The target is an Lrp/AsnC family transcriptional regulator from Sinirhodobacter.

Target sequence: MRCVFVQFRCQPGKTYEVADAIYEREVVSELYSTSGDFDLIAKVYVPDEADVGHFLNETLFDIPGIARTLTTMTFRAF

Starting antibody Fv, numbered sequentially along each chain: VH: EVQLVESGGGLVQPGGSLRLSCAASGFIFSIFSMSWVRQAPGKGLEWVATIGNLRGRTYYLDSVKGRFTISRDSSKNTLYLQMNSLRAEDTAVYYCAPSLYYAIYYWGQGTLVTVSS VL: DIQMTQSPSSLSASVGDRVTITCKASQNIRSYVAWYQQKPGKAPKTLIYLASYLKTGVPSRFSGSGSGTDFTLTISSLQPEDFATYFCLQGYDRPWTFGQGTKVEIK

Backbone model:
């Protein structure tokens, strides 16, 4: 499994609804609200055999109320 | 290597109680939602309950809601199912079933629960 | 509740045959389907998740396809160890529901 971080910018007034929907997804291990350009950050486990972009589109990015996302790949845990 | 060891099954009278345990090792326990799935003798598979990995939200099959309680102890890598007010139709092999990616990802070997007079 | 209907209920096949098992959902479940193998007296084994992802350690002769309501498990060249009962599962909505199973027997 590969660990990636996904930041979500939500449509106005939709952050709580998006967070609840993300909370129900079977791919997220941690979810936080954030300040700055994004509203939420999730820690996501992606199967080693998966294309990350296709996997996230199938499992997370269908949630209504997401305006944009930023995916950060990771290489090494310290 | 993944190991899931269920215990606590047995013979019990209707209205009785049992507590099932599942000791897990060989994977990162905290990233999985944990489920129980049962199989009555000669029958198909039936999802029973799930406890989430994020905030421990619980979900139950309607027929067991209010009678069964799923819980997890991450310090012991252990999943539990408290079964109260047992009925004959609860007779089944109960599988410890870590879930990920909208699926049961690993399966234990099962523990038999028999509810009979 | 979402119903999962498998076809066929049973089939007979020879070693080397291509075997196809289908599962139909009573509503759109996107790709949230998994496939399991169970031998008599044994626990199920996970084969496929998210409709088409092969679990680590599962032979490449197994494949899954489909989205929406119609899903397929394919065994490209049946082996002696593949005679078992196969189940689909939807993980889209609770209660999670299994298909009734497909028994694959040696011809």
């Amino acid at each position: 499994m590969r660990c990636v971080f996904v930041q979500f910018r939500c449509q106005p007034g939709k952050t709580y609804e998006v967070a609840d929907a993300i909370y129900e997804r079977e791919v997220v291990s941690e979810l936080y609200s954030t300040s700055g350009d994004f509203d939420l950050i999730a820690k996501v486990y992606v199967p080693d055999e998966a294309d990350v972009g296709h996997f996230l589109n199938e499992t997370l990015f269908d949630i209504p109320g997401i305006a944009r996302t930023l995916t950060t790949m990771t290489f090494r845990a310290f | 290597e993944v190991q899931l060891v269920e215990s606590g099954g047995g013979l019990v009278q209707p209205g009785g109680s049992l507590r099932l345990s599942c000791a897990a090792s060989g994977f990162i326990f905290s990233i999985f939602s944990m489920s129980w799935v049962r199989q009555a003798p000669g029958k198909g598979l039936e999802w029973v309950a799930t406890i989430g990995n994020l905030r421990g939200r619980t979900y139950y099959l309607d027929s067991v809601k209010g009678r069964f309680t799923i819980s997890r102890d991450s310090s012991k890598n252990t999943l539990y199912l408290q079964m109260n007010s047992l009925r004959a139709e609860d007779t089944a092999v109960y599988y410890c079933a870590p879930s990920l990616y909208y699926a049961i990802y690993y399966w234990g070997q099962g523990t038999l629960v028999t509810v009979s007079s | 509740d979402i119903q999962m209907t498998q076809s066929p209920s049973s089939l007979s096949a020879s070693v080397g045959d291509r075997v196809t098992i289908t599962c139909k959902a009573s509503q759109n479940i996107r790709s949230y389907v998994a496939w399991y193998q169970q031998k008599p007296g044994k626990a199920p084994k996970t084969l496929i998740y998210l409709a088409s992802y092969l679990k680590t350690g599962v032979p490449s002769r197994f494949s899954g396809s489909g989205s929406g309501t119609d899903f397929t498990l394919t065994i490209s060249s049946l082996q002696p160890e593949d005679f078992a009962t196969y189940f689909c599962l939807q993980g889209y909505d609770r209660p999670w529901t299994f298909g009734q199973g497909t028994k694959v027997e040696i011809k």

All structures and binding effects here come from computation rather than experiment.

The first trial combines heavy N53H, heavy Y101I and light Y32R. Heavy N53 grazes target V28 and S29. Heavy Y101, in CDR-H3, lies against target V27, Y45, P47 and F55 and hydrogen-bonds to the backbone of E26 and Y45, while light Y32 bonds to the backbone of target E58. The set is predicted to leave binding about the same, so the start remains the working design. The isoleucine keeps only P47 and F55, but the histidine bonds to the V28 backbone and the arginine pairs with target D62, so gains may offset losses.

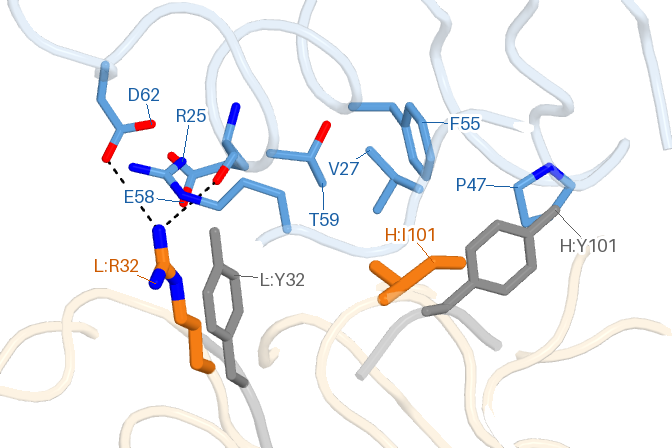
Heavy Y101I and light Y32R near target P47, F55, E58 and D62, with old side chains gray, new ones orange and target residues blue. Dashes in these pictures mark polar contacts in a single prediction; the text counts only contacts that most of the models share.

Next come heavy Y102F and light R94G. The tyrosine rests on target R25, E26 and T59, bonding to the T59 backbone, and the arginine forms salt bridges with target E24 and E26. The swaps are predicted to be harmless, but are not kept. The phenylalanine still covers R25 and T59 and the glycine touches nothing steadily, suggesting that the hydroxyl and both bridges are dispensable.

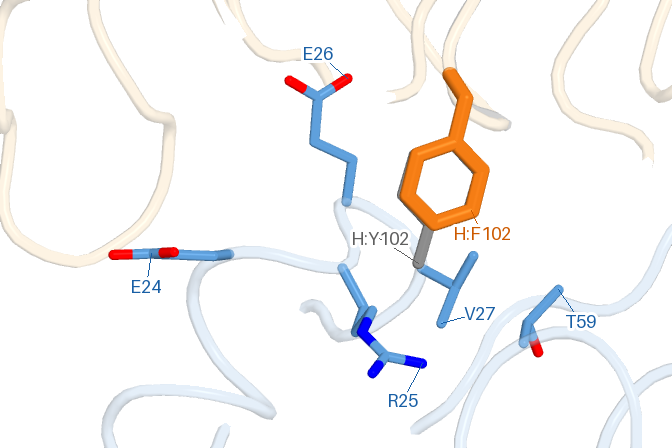
Heavy Y102F beside target R25, E26 and T59.

The third trial pairs heavy R55Y, where the arginine leans on target Y23, with light R94L, at the residue bridging target E24 and E26. This is predicted to weaken binding and is dropped. The tyrosine adds a backbone hydrogen bond to Y23, but the leucine makes no lasting contact and heavy L54 slips off target V28. Since glycine gave up the same bridges harmlessly, their loss alone is an unlikely explanation.

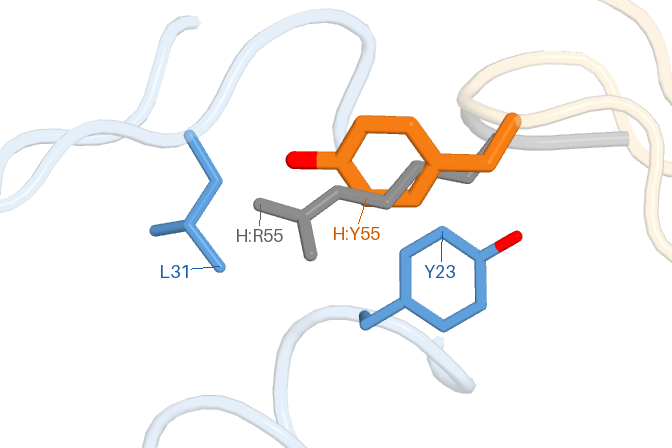
Heavy R55Y with target Y23 and L31.

Heavy I28T, F32Y and S99T involve peripheral residues: the first has no steady contact, and the others only brush target M1 and E26, respectively. Predicted binding hardly moves, and the working design stands. The new tyrosine settles against M1, apparently too small a gain to matter.

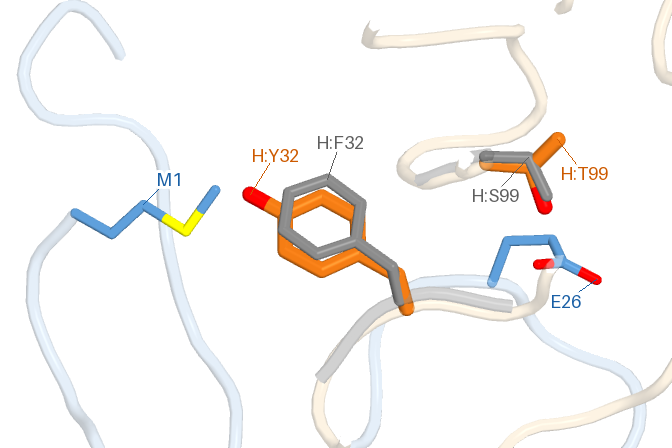
Heavy F32Y and S99T near target M1 and E26.

In the fifth trial, heavy I31N replaces a side chain lying on target M1 and Y45, and light L54F one that skims target E49. The pair is predicted to be neutral and is left behind. The asparagine meets target S29 and hydrogen-bonds to Y45, while light Y49 loses its bond to E49, plausibly an even exchange.

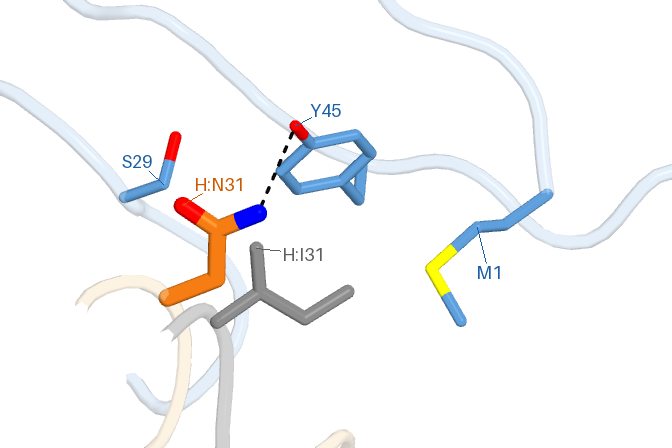
Heavy I31N among target M1, S29 and Y45.

Heavy L54F and Y101S follow. The leucine, in CDR-H2, sits on target Y23, V28, S29 and E30, and the tyrosine spans target V27, Y45, P47 and F55. No real change in binding is predicted, and neither swap is retained. The phenylalanine trades V28 for target L31, and the serine touches only F55. New hydrogen bonds from heavy Y105 to target E49 and light Y53 to target H54 may compensate.

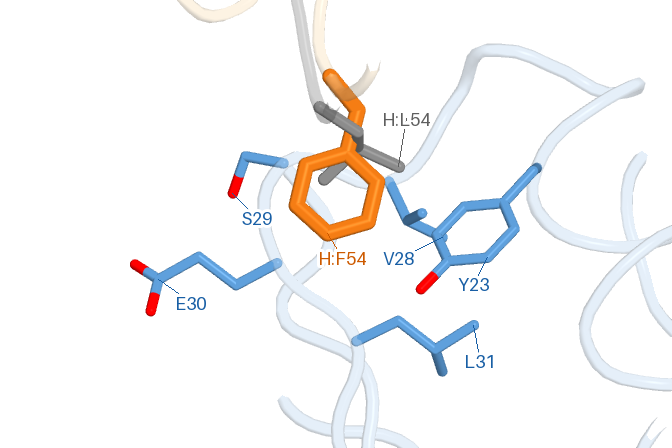
Heavy L54F against target Y23, V28, S29, E30 and L31.

The seventh trial makes light L50W and L54H in CDR-L2, where the first leucine contacts target F55 and the second scarcely reaches target E49. They are predicted to be harmless, without displacing the working design. The tryptophan spreads over target H54, F55 and E58, but heavy Y105 leaves target M1, so the extra coverage may bring no net benefit.

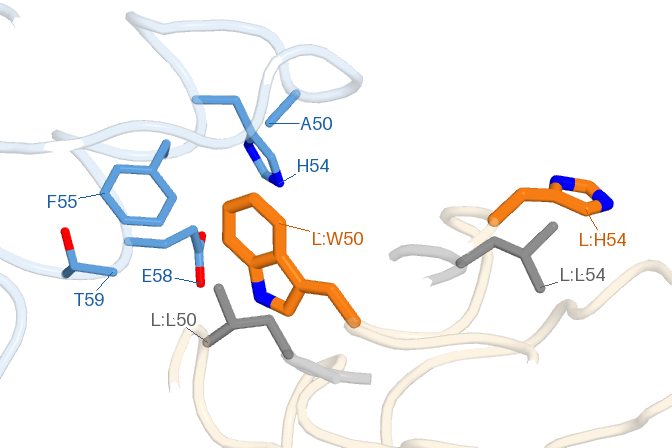
Light L50W and L54H near target H54, F55 and E58.

The eighth trial brings together heavy Y102F and light Y32R, whose tyrosines bond to the backbone of target T59 and E58, respectively. The combination is predicted to improve binding and becomes the working design. The phenylalanine holds target R25, E26 and T59, the arginine bridges to target D62 despite the nearby positive R25, and light Y53 gains target H54 and F55. Both swaps appeared earlier in neutral sets, where their companions may have masked a benefit.

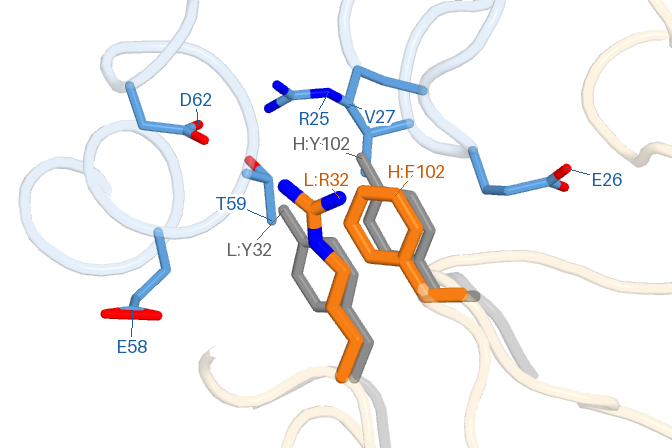
Heavy Y102F and light Y32R with target R25, E26, E58, T59 and D62.

On that background come heavy N53Y and light Y49Q. The asparagine now bonds to the backbone of target V28, and the framework tyrosine rests on target P47 and bonds to E49. These swaps are predicted to impair binding and are discarded. Although the new tyrosine bonds along the target backbone from E26 to V28, the glutamine loses contact and heavy Y101 gives up its backbone bond to E26. Those losses probably outweigh the gains.

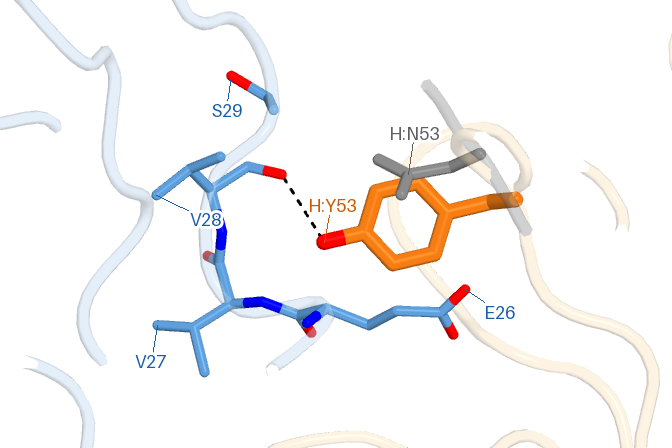
Heavy N53Y alongside target E26, V27, V28 and S29.

Heavy R55N and light R30Q each replace an arginine, one paired with target D20 and lying on Y23, the other paired with target D62. Binding is predicted to stay level, so the arginines remain. The asparagine keeps Y23 and the glutamine just reaches D62. The lost salt bridges may be worth little, as is common for ion pairs open to water.

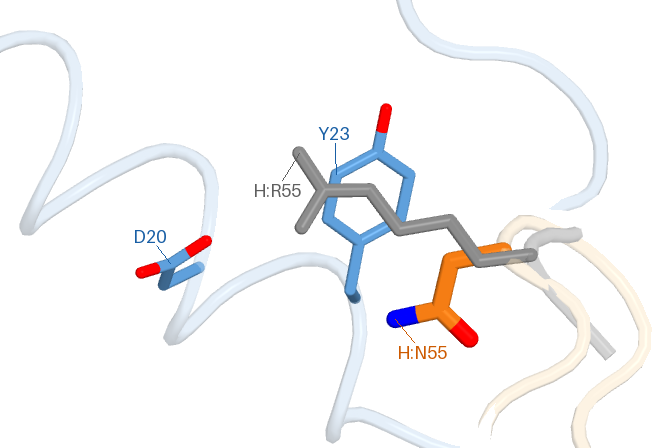
Heavy R55N beside target D20 and Y23.

The eleventh trial makes heavy Y59H, heavy Y101W and light S31A. Heavy Y59 bonds to target E24, heavy Y101 covers target M1, V27, P47 and F55, and light S31 grazes target E58. Together they are predicted to strengthen binding, and all are carried forward. The histidine keeps the E24 bond, the alanine settles on E58, and the tryptophan adds packing with target Y45 and V46 while preserving the backbone bonds. The larger ring plausibly fills this hydrophobic patch better, though its contribution is not isolated.

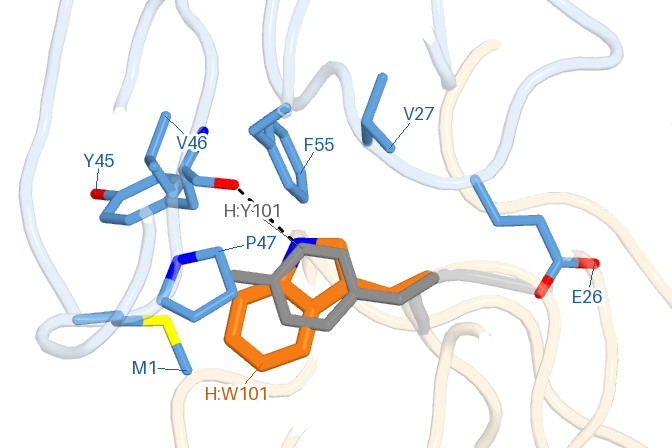
Heavy Y101W among target M1, V27, Y45, V46, P47 and F55.

Next, heavy L54E alters the leucine on target Y23, V28 and S29, and light Y49S the tyrosine on target P47 and E49. The pair is predicted to be very harmful and is rejected. Both new side chains make only glancing contact. Likely causes are a carboxylate on a partly nonpolar surface near target E30 and a serine too short to stand in for the ring.

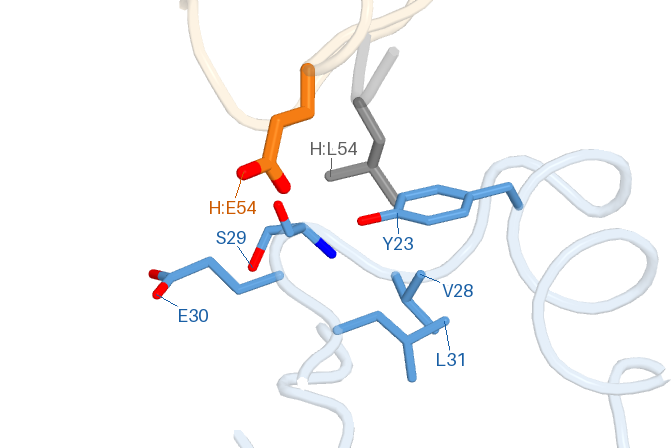
Heavy L54E with target Y23, V28, S29 and E30.

The thirteenth trial combines heavy S33L, heavy N53Q and light R30Y. The serine sits against target E26, the asparagine bonds to the backbone of target V28, and the arginine engages target N57, E58 and D62. The set is predicted to weaken binding greatly, leaving the working design unchanged. The leucine and glutamine keep their predecessors' partners, but the tyrosine disengages and heavy H59 loses target E24. Since light R30Q was tolerated earlier, lost charge may be only part of the cause, with crowding near E26 another.

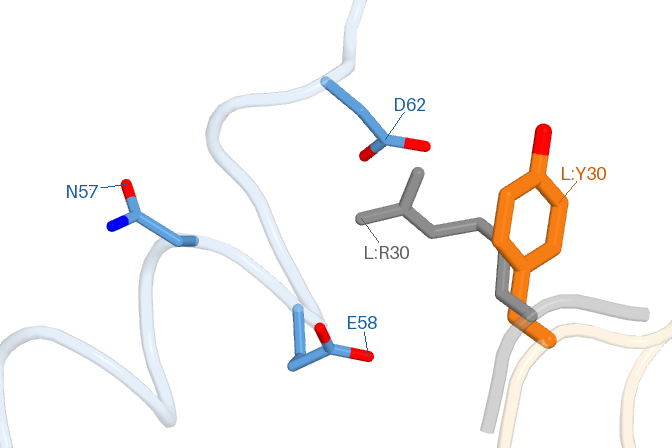
Light R30Y near target N57, E58 and D62.

Heavy S33E and L100I change residues that touch target E26 and M1, respectively. They are predicted to be harmful and are not adopted. The glutamate puts a negative charge beside E26, the isoleucine loosens its hold on M1, and heavy N53 loses its bond to target V28. Charge repulsion is a likely contributor.

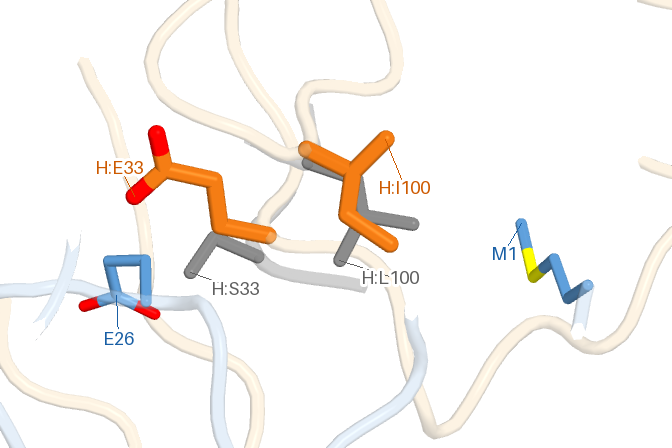
Heavy S33E and L100I beside target M1 and E26.

In CDR-L3, light R94Y and W96R replace the arginine bridging target E24 and E26 and the tryptophan lying against E26. This trial is predicted to be helpful, and both swaps join the working design. Target E26 now receives a hydrogen bond from the tyrosine, a salt bridge from the new arginine and a backbone hydrogen bond from heavy F102. These polar partners probably suit a carboxylate better than packing against an indole does.

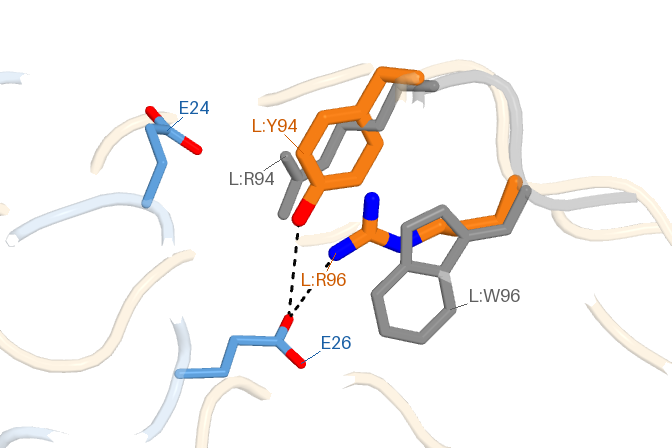
Light R94Y and W96R with target E24 and E26.

The best design overall carries heavy Y59H, Y101W and Y102F with light S31A, Y32R, R94Y and W96R. It is predicted to bind far better than the start, with a confidently modelled interface.

Final design: VH: EVQLVESGGGLVQPGGSLRLSCAASGFIFSIFSMSWVRQAPGKGLEWVATIGNLRGRTHYLDSVKGRFTISRDSSKNTLYLQMNSLRAEDTAVYYCAPSLWFAIYYWGQGTLVTVSS VL: DIQMTQSPSSLSASVGDRVTITCKASQNIRARVAWYQQKPGKAPKTLIYLASYLKTGVPSRFSGSGSGTDFTLTISSLQPEDFATYFCLQGYDYPRTFGQGTKVEIK

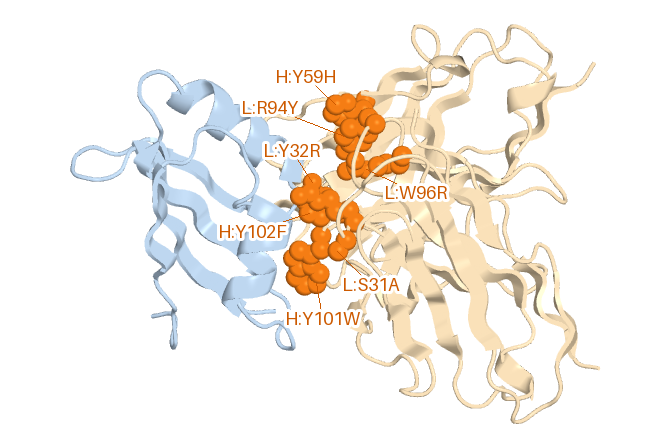
The whole final complex, with the target pale blue, the binder pale orange and side chains that differ from the start as orange spheres.

The predictions favor a hydrophobic center flanked by partners for the target's acidic residues. At heavy 101 they favor tryptophan across target V27, Y45, V46, P47 and F55, though smaller residues are tolerated in some combinations. Around it, they favor phenylalanine at heavy 102 on target R25 and T59, a nonpolar side chain at heavy 54 on target Y23, and tyrosine at light 49 on target P47 and E49. The preferred polar partners are arginine at light 96 and tyrosine at light 94 for target E26, arginines at light 30 and 32 for target E58 and D62, and heavy H59 with the unvaried heavy R57 for target E24.

The predictions disfavor acidic residues at heavy 33 or 54, added bulk at heavy 33, and smaller polar replacements for light Y49. Because every swap came with others, these preferences are firmest for the combinations actually tried.